User: The target is the DUF2442 domain-containing protein from a Chloroflexota bacterium.

Target sequence: MSISPNKIAQAKSLYFDAERIHVLLSDGREISAPLEWFPRLRNATDEQRQQWELIGGGVGIHWEAIDEDISVAGLLGLPND

Starting antibody Fv, heavy (HC) and light (LC) chains each numbered sequentially: VH: QVQLVQSGAEVKKPGSSVKVSCKASGGTLSDDPVSWVRQAPGQGLEWMGWIIAVSGRANYAQKFQGRVIITADESSNTAYMELNSLKSEDTAVYYCAKEVLSYYYSSSKKKSKKEVIWGQGTMVTVSS VL: DIVLTQTPLSLPVSLGDQASISCRSSQSPLDRFEHIKHHWYLQKPGQSPKLLIYKVSNRASGVPDRFSGSGSGTDFTLKISRVEAEDLGVYFCSQTAYDYITTFGAGTKLELK

Predicted complex (target, then binder):
């Protein structure tokens, strides 16, 4: 990588399996996290889980029905400020 | 319905540690993060960190990083905050707090209403 | 880090007055590409804080409609249309980022003249 700032990868879409959330990123990576990290998502219905929206073109993901947010930087373990 | 009951007041010497407990009843700690907030006498509120009980995942305010350990025991429905290397400026009331969502229908859509449940507070006095 | 600046720090009132408390954030949640999680709490003497307003303008359960919240960007306001004795205490604004990181304002003491 050059010393130029790189864009932080952005979420494009996501899906769930029984144990994890999977987020497809703009740079071609797919990152997964345990649903145990997000109890509101773990306890949510399939309808609630599917009602997500992208924030800032995919810097974050928001679920209004359960008041939950996930940042892509947070999933990647990067500083957010 | 959810209640958070904290352990009793403590008097500590500088350099020692304190561990405050926060037990939930009428609900589970596993559903939402539990935050710890302190308030020095006559001062404002200061967020210390949070934990998600089911995973053990925690995060801390930078000011407390390295001195605070937040844990939870899902089986006893209890969260804990341990603060090490106590100083006189750590004299404060320590609170645990938890969001609770309740659901209702409006215009045939399921919506949520938020509450925040606070423990009663635990006074920790650090004096020589 | 986000800093929340409340003004005034002390607000003397007579019962029945309208009161207005301001909270300014050093960074907009929208500038950080977050949903706005700006809240107001009331702490009465000897009590734990209680949630009044969440997500800018939504009243928490049991909060009378004389309390209203508004704001956008970096500027948020709590208004009390008619102050009652039970409203006296210290008001805190807060802002919660993604991943539950929270900042509080320094507080505004609502007190009788």
């Amino acid at each position: 990588m050059s010393i130029s700032p790189n864009k932080i990868a952005q979420a494009k879409s996501l899906y769930f399996d029984a144990e994890r959330i999977h987020v497809l990123l703009s740079d071609g990576r797919e990152i997964s996290a345990p649903l145990e990290w997000f109890p509101r998502l773990r306890n949510a219905t399939d309808e609630q889980r599917q009602q997500w929206e992208l924030i800032g073109g995919g810097v974050g993901i928001h679920w209004e029905a359960i008041d939950e947010d996930i940042s892509v930087a947070g999933l990647l373990g990067l500083p957010n400020d | 319905q959810v209640q958070l009951v904290q352990s009793g007041a403590e008097v500590k010497k500088p350099g020692s540690s304190v561990k405050v407990s926060c037990k939930a009843s009428g609900g589970t700690l596993s559903d939402d993060p539990v935050s710890w907030v302190r308030q020095a006498p006559g001062q404002g509120l200061e967020w210390m960190g949070w934990i998600i009980a089911v995973s053990g995942r925690a995060n801390y305010a930078q000011k407390f990083q390295g001195r605070v350990i937040i844990t939870a025991d899902e089986s006893s429905n209890t969260a804990y905050m341990e603060l090490n290397s106590l100083k006189s400026e750590d004299t404060a009331v320590y609170y645990c707090a938890k969001e609770v969502l309740s659901y209702y229908y409006s215009s045939s859509k399921k919506k949520s209403k938020k509450e925040v449940i606070w423990g009663q507070g635990t006074m920790v006095t650090v004096s020589s | 880090d986000i800093v929340l600046t409340q003004t005034p720090l002390s607000l003397p009132v007579s019962l029945g007055d309208q009161a207005s408390i301001s909270c300014r954030s050093s960074q907009s949640p929208l500038d950080r590409f977050e949903h706005i999680k700006h809240h107001w709490y009331l702490q009465k003497p000897g009590q734990s804080p209680k949630l009044l307003i969440y997500k800018v303008s939504n009243r928490a359960s049991g909060v009378p409609d004389r309390f209203s919240g508004s704001g956008s960007g970096t500027d948020f306001t709590l208004k009390i249309s008619r102050v009652e004795a039970e409203d006296l205490g210290v008001y805190f604004c807060s802002q919660t980022a993604y991943d539950y990181i929270t900042t509080f304002g320094a507080g505004t003491k609502l007190e009788l003249k």

Expert: All the structures and outcomes discussed here are model predictions, and none comes from an experiment.

User: What happens with HC Ser30Phe + HC Leu101Gln?

Expert: The modelled interface deteriorates, so the starting design remains the current lead. Ser30 in CDR-H1 only grazes the target's Pro39, while Leu101 in CDR-H3 rests against its Arg40 and Ile66. Polar glutamine may suit that patch less than leucine, but the mutant cannot be placed reliably, so its contacts are unknown.

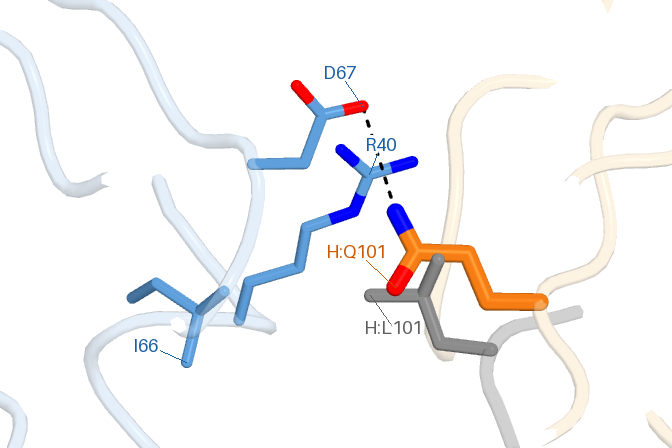
HC Leu101Gln beside target Arg40, Ile66 and Asp67, with the old side chain gray, the new one orange and target residues blue. In every panel, a dashed line is a polar contact in that particular model; the description keeps to bonds found in a majority of the models.

User: What about HC Arg57Glu + LC Phe33Trp?

Expert: The modelled interface deteriorates sharply. Arg57 in CDR-H2 lies against the target's Trp37, and Phe33 in CDR-L1 covers its Ile55, Gly56 and Val59. Glutamate could be a poor partner for an aromatic ring, or tryptophan could be too bulky. With the mutant's position uncertain, both remain guesses.

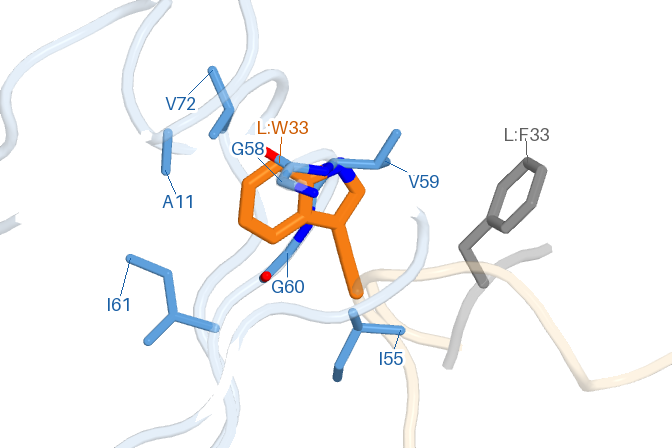
LC Phe33Trp laid onto the earlier pose, near target Ile55, Val59 and Gly60.

User: And LC Tyr98Met alone?

Expert: This improves the modelled interface and becomes the current lead. Tyr98 in CDR-L3 touches the target's Ser71 and hydrogen-bonds to its Asn80. Methionine gives up that bond but nestles against the target's strands at Ile55, Val59, Asp69, Ile70 and Ser71. A flexible, nonpolar side chain probably fits this partly hydrophobic surface better. LC Lys37 also gains a salt bridge and a hydrogen bond to target Asp67.

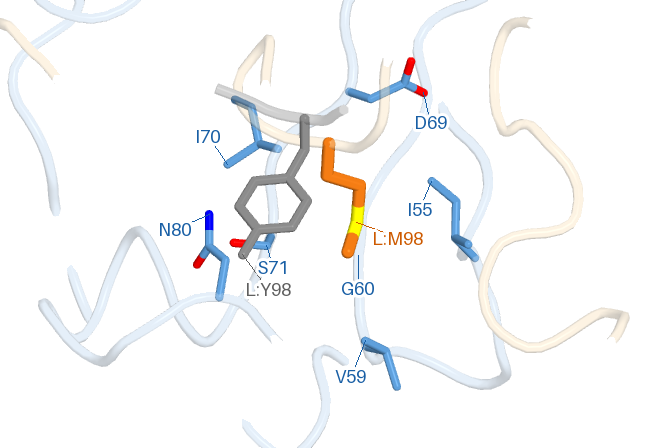
LC Tyr98Met among target Ile55, Val59, Asp69, Ile70, Ser71 and Asn80.

User: How does HC Ser55Lys + HC Arg57Lys fare?

Expert: The modelled interface deteriorates. In CDR-H2, Ser55 touches the target's Glu36, whereas Lys55 leans on its Trp37. Lys57 loses the Trp37 contact that arginine makes, perhaps because it lacks a flat guanidinium group to lay against the ring.

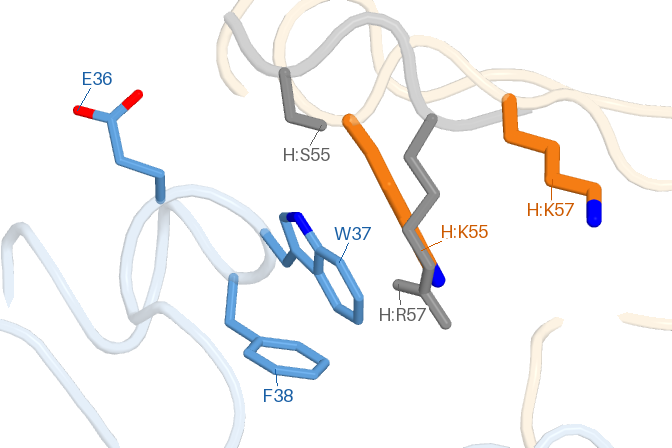
HC Ser55Lys + HC Arg57Lys beside target Glu36, Trp37 and Phe38.

User: What does HC Ser30His + HC Ile52Val do?

Expert: It leaves the modelled interface about the same, and the current lead stays. His30 merely brushes the target's Pro39 and Arg42. In CDR-H2, valine keeps isoleucine's contact with Pro39, so the smaller hydrophobic side chain seems sufficient.

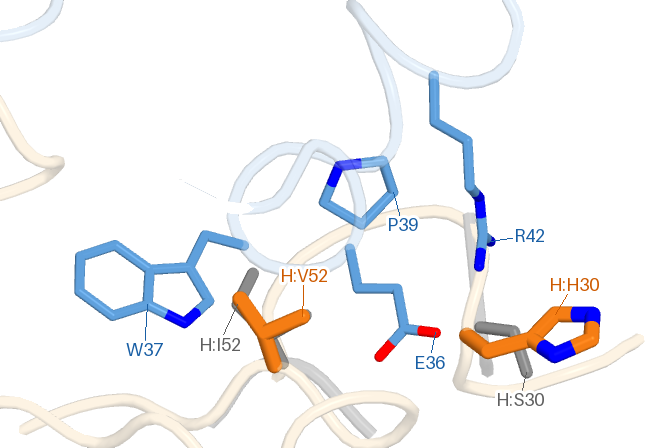
HC Ser30His + HC Ile52Val near target Pro39 and Arg42.

User: What comes of HC Tyr103Leu + LC Asp99Asn?

Expert: A large deterioration of the modelled interface. HC position 103, in CDR-H3, skims the target with either residue. Asp99 in CDR-L3, however, pairs backbone to backbone with the target's Asp69 and hydrogen-bonds to Ser71. Asn99 loses these bonds, and LC Lys37 loses its salt bridge to target Asp67. That points toward position 99, without isolating it.

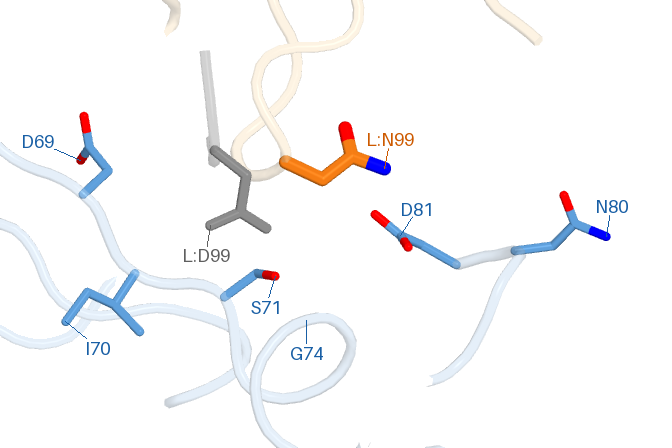
LC Asp99Asn near target Asp69, Ser71 and Asp81.

User: How about LC Tyr100Arg + LC Thr102Ile?

Expert: The modelled interface improves, and both CDR-L3 mutations enter the current lead. Tyr100 hydrogen-bonds to the target's Glu68, while Arg100 forms a salt bridge with it. That pairing plausibly outweighs the nearby positive charge of target Arg40 and the loss of HC Lys114's salt bridge to target Asp67. Position 102 has no lasting contact either way, though it could contribute indirectly.

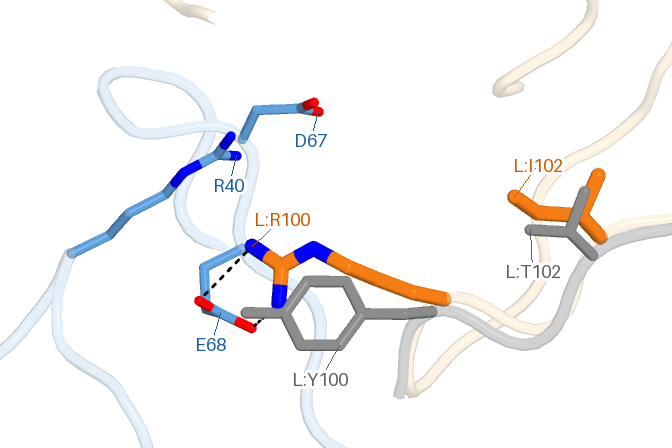
LC Tyr100Arg + LC Thr102Ile, with target Arg40, Asp67 and Glu68.

User: And LC His35Tyr + LC Arg100Glu?

Expert: Here the modelled interface deteriorates greatly. His35 in CDR-L1 hydrogen-bonds to the target's Glu53 and His62, and tyrosine trades those bonds for contact with Ile55. Glu100 loses the salt bridge to target Glu68, as expected when both are negative. Either loss could matter.

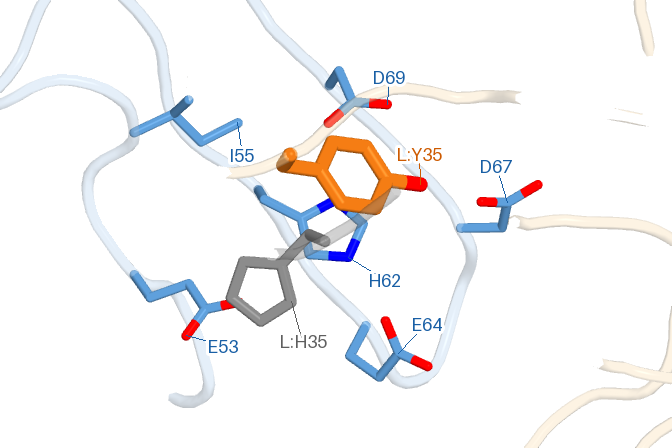
LC His35Tyr near target Glu53, Ile55 and His62.

User: What is the result of HC Ser55Asp + HC Tyr103Val?

Expert: The modelled interface deteriorates markedly, and no dependable binding arrangement emerges. In the current lead, Ser55 just reaches the target's Glu36, and Tyr103 grazes its Ala65 and Ile66. Aspartate might be repelled by Glu36, but such light contacts explain little.

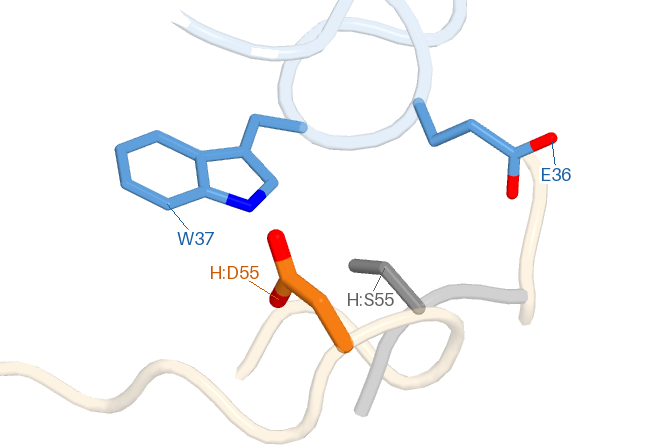
HC Ser55Asp beside target Glu36 and Trp37.

User: What about HC Tyr103Gln + LC Asp99Val?

Expert: The modelled interface deteriorates. Gln103 gains hydrogen bonds to the target's Gln48 and the backbone of Ala65. Val99, though, loses aspartate's bonds to target Asp69 and Ser71, and its side chain cannot hydrogen-bond. The light-chain loss seems to exceed any heavy-chain gain.

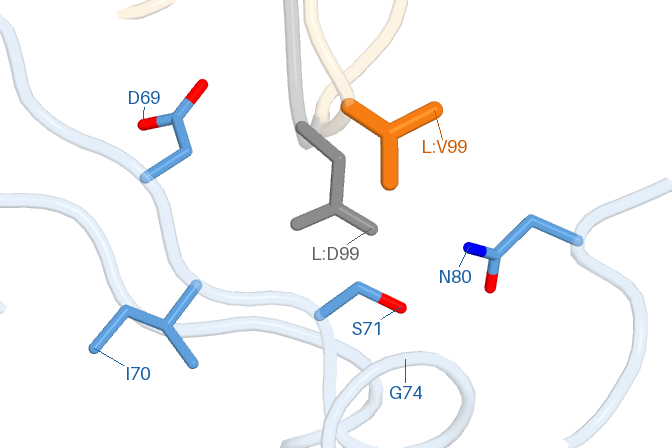
LC Asp99Val near target Asp69, Ser71 and Asn80.

User: And HC Ser112Asp + LC Asp99Asn?

Expert: The modelled interface suffers a large deterioration. Ser112 in CDR-H3 lightly touches the target's Glu64, Ala65 and Asp67, and aspartate there puts a negative charge beside Glu64. Asn99 again fails to hold target Asp69 and Ser71. Despite its similar shape, asparagine swaps an acceptor oxygen for a donor group, which may upset that network.

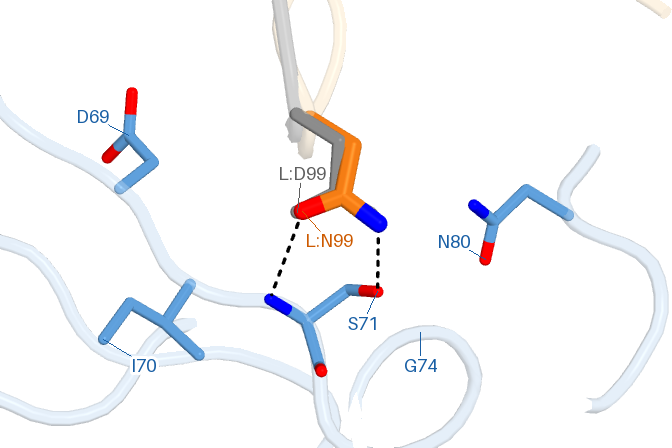
LC Asp99Asn with target Asp69, Ser71 and Asn80.

User: How does LC Asp31Ile + LC Met98Lys turn out?

Expert: The modelled interface deteriorates steeply. Ile31 in CDR-L1 cannot keep aspartate's hydrogen bond to the backbone of target Gly56. Lys98 leaves the target's Ile55 and Val59 for Asn80 and the backbone of Pro79, probably because its charged tip suits a hydrophobic patch poorly. Neighbouring LC Asp99 also loses its bonds to the target backbone.

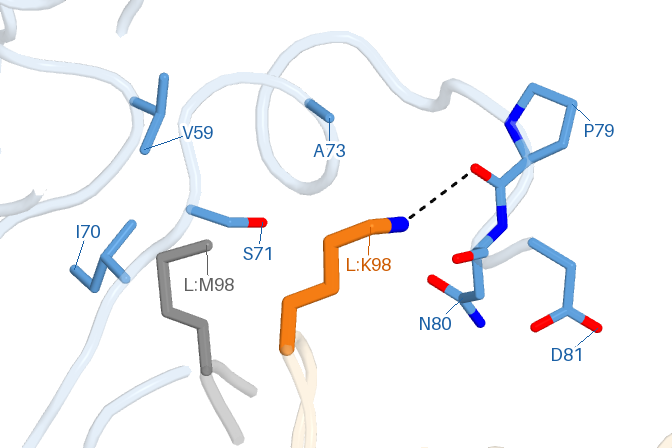
LC Met98Lys near target Val59, Ser71, Pro79 and Asn80.

User: What does HC Lys111Ile do?

Expert: The modelled interface is essentially unchanged, so the current lead is kept. Lys111 in CDR-H3 only brushes the target's Ala65, and isoleucine makes no lasting contact. This position appears to contribute little.

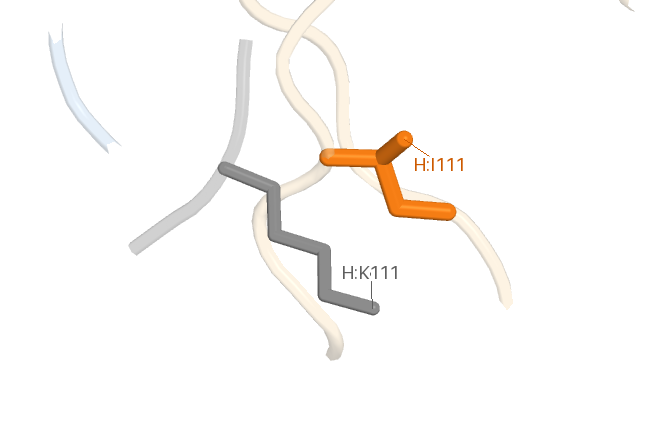
HC Lys111Ile, with the old binder laid onto the new pose and no target residue close enough to draw.

User: And HC Arg57Phe + LC Asp31Tyr?

Expert: This pair makes the modelled interface deteriorate sharply. Phe57 keeps arginine's contact with target Trp37 but loses Phe38. Tyr31 loses the hydrogen bond to target Gly56, and LC Asp99 no longer pairs with the backbone of target Asp69. As that pairing also breaks in the Asp31Ile mutant, LC Asp31 may help position the light-chain loops.

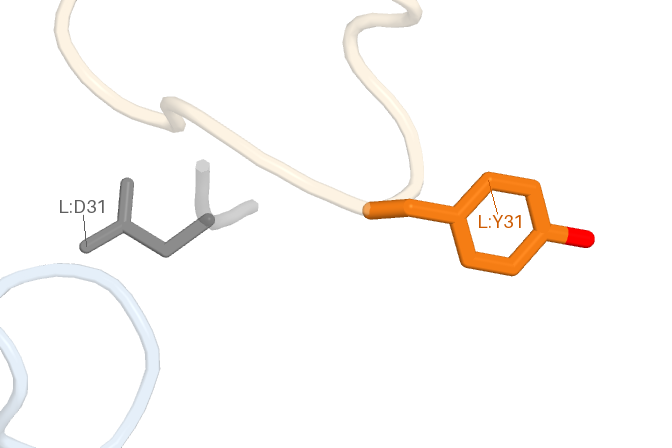
LC Asp31Tyr, with the old binder laid onto the new pose and no target residue within drawing range.

User: What happens with HC Tyr105Asp + LC Glu34Lys?

Expert: The modelled interface improves, making this mutant the current lead. In CDR-L1, Glu34 has no lasting contact, whereas Lys34 just reaches the target's Glu53, so the charge reversal may suit that acidic neighbourhood. HC position 105 stays off the target, but elsewhere in CDR-H3, Tyr103 gains a hydrogen bond to the backbone of target Ala65, and the backbone of Lys109 bonds to target Gln48. The loop may be settling differently, and neither mutation can be credited alone.

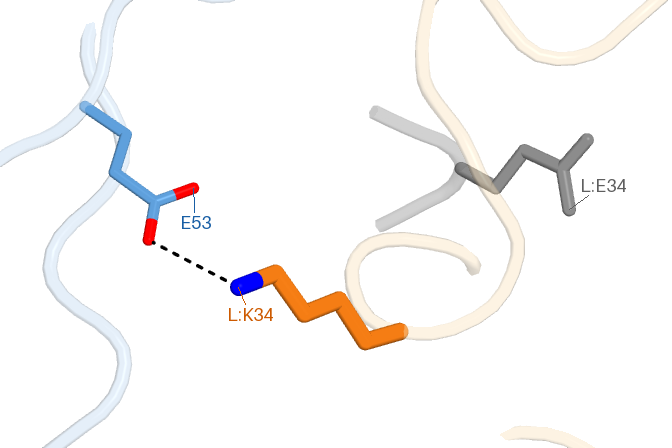
LC Glu34Lys near target Glu53, with the old binder laid onto the new pose.

User: How about HC Ile52Val + HC Lys109Arg?

Expert: The modelled interface improves, and both mutations join the current lead. Val52 still rests on the target's Pro39. Arg109 keeps the backbone bond to target Gln48 and also lies against that residue. HC Asp32 and HC Val54 gain contact with target Arg40 and Glu36 respectively, although HC Asp31 loses its bond to target Asn43. Since Ile52Val changes little when paired with Ser30His, arginine is the likelier contributor, though it is not tested alone.

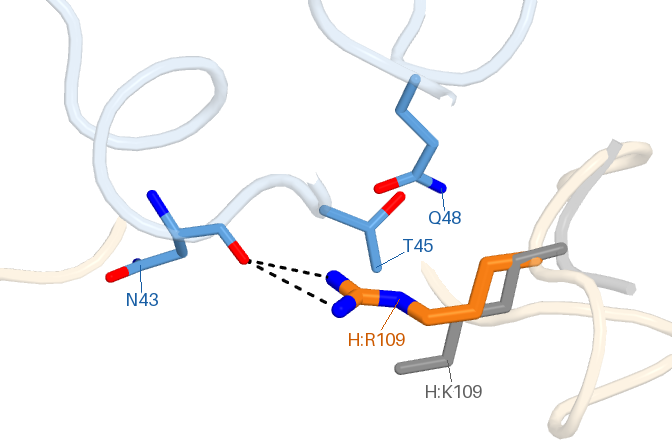
HC Lys109Arg near target Asn43, Thr45 and Gln48.

User: And HC Arg109Asp + LC Asp31Glu?

Expert: The modelled interface deteriorates, so the current lead stands. Asp109 loses both the bond and the side-by-side contact with target Gln48, perhaps because a short acidic residue is unwelcome near the target's Glu47. LC position 31 has no lasting contact here with either residue, so any effect of it would be indirect.

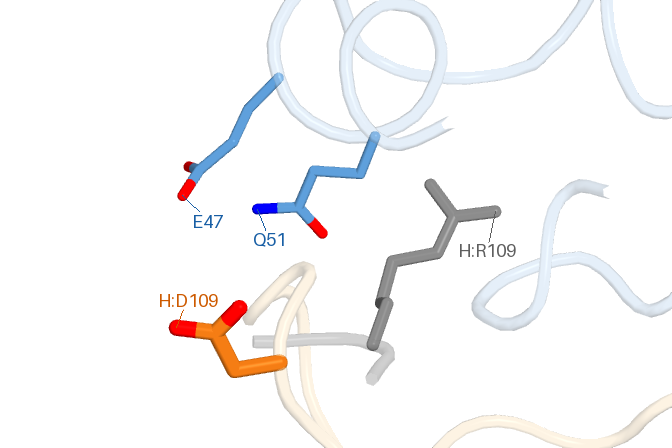
HC Arg109Asp near target Glu47 and Gln51, with the old binder laid onto the new pose.

User: Which design is best overall?

Expert: The one carrying HC Ile52Val + HC Tyr105Asp + HC Lys109Arg + LC Glu34Lys + LC Tyr98Met + LC Tyr100Arg + LC Thr102Ile. Its modelled interface is greatly improved over the start and is predicted with confidence.

Its sequence is: VH: QVQLVQSGAEVKKPGSSVKVSCKASGGTLSDDPVSWVRQAPGQGLEWMGWIVAVSGRANYAQKFQGRVIITADESSNTAYMELNSLKSEDTAVYYCAKEVLSYYDSSSRKKSKKEVIWGQGTMVTVSS VL: DIVLTQTPLSLPVSLGDQASISCRSSQSPLDRFKHIKHHWYLQKPGQSPKLLIYKVSNRASGVPDRFSGSGSGTDFTLKISRVEAEDLGVYFCSQTAMDRIITFGAGTKLELK

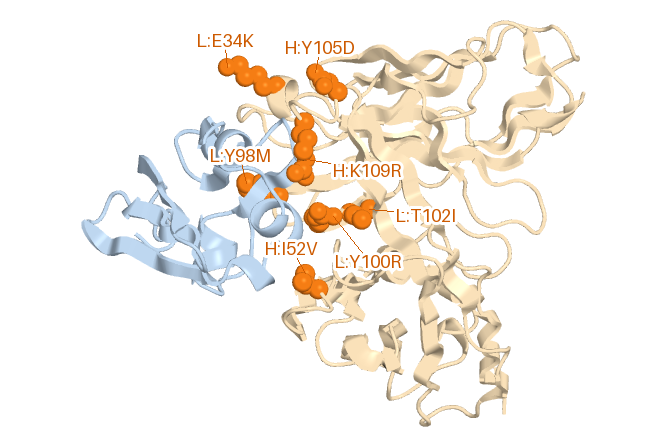
The whole final complex, with the target pale blue, the binder pale orange and side chains that differ from the start as orange spheres.

User: What does this target want from a binder?

Expert: The predictions favor a CDR-L3 fitted closely to the target's strands. That means flexible, nonpolar Met98 against the target's Ile55 and Val59, Asp99 hydrogen-bonding to its Asp69 and Ser71, and positive Arg100 facing its Glu68.

They also favor complementary charges. LC Lys37, LC Lys55 and HC Lys114 meet the acidic stretch formed by target Glu64, Asp67 and Asp69, while HC Asp32 and HC Glu99 pair with target Arg40. Hydrophobic HC Val52 and HC Leu101 cover target Pro39 and Ile66 respectively. HC Arg57, HC Arg109 and LC His35 lie against target Trp37, Gln48 and His62, in that order.

The predictions disfavor acidic residues beside the target's own acids, lysine at LC position 98, and replacing LC Asp99, LC Asp31 or HC Arg57. Those warnings all come from paired mutations, so the share belonging to each position remains an inference.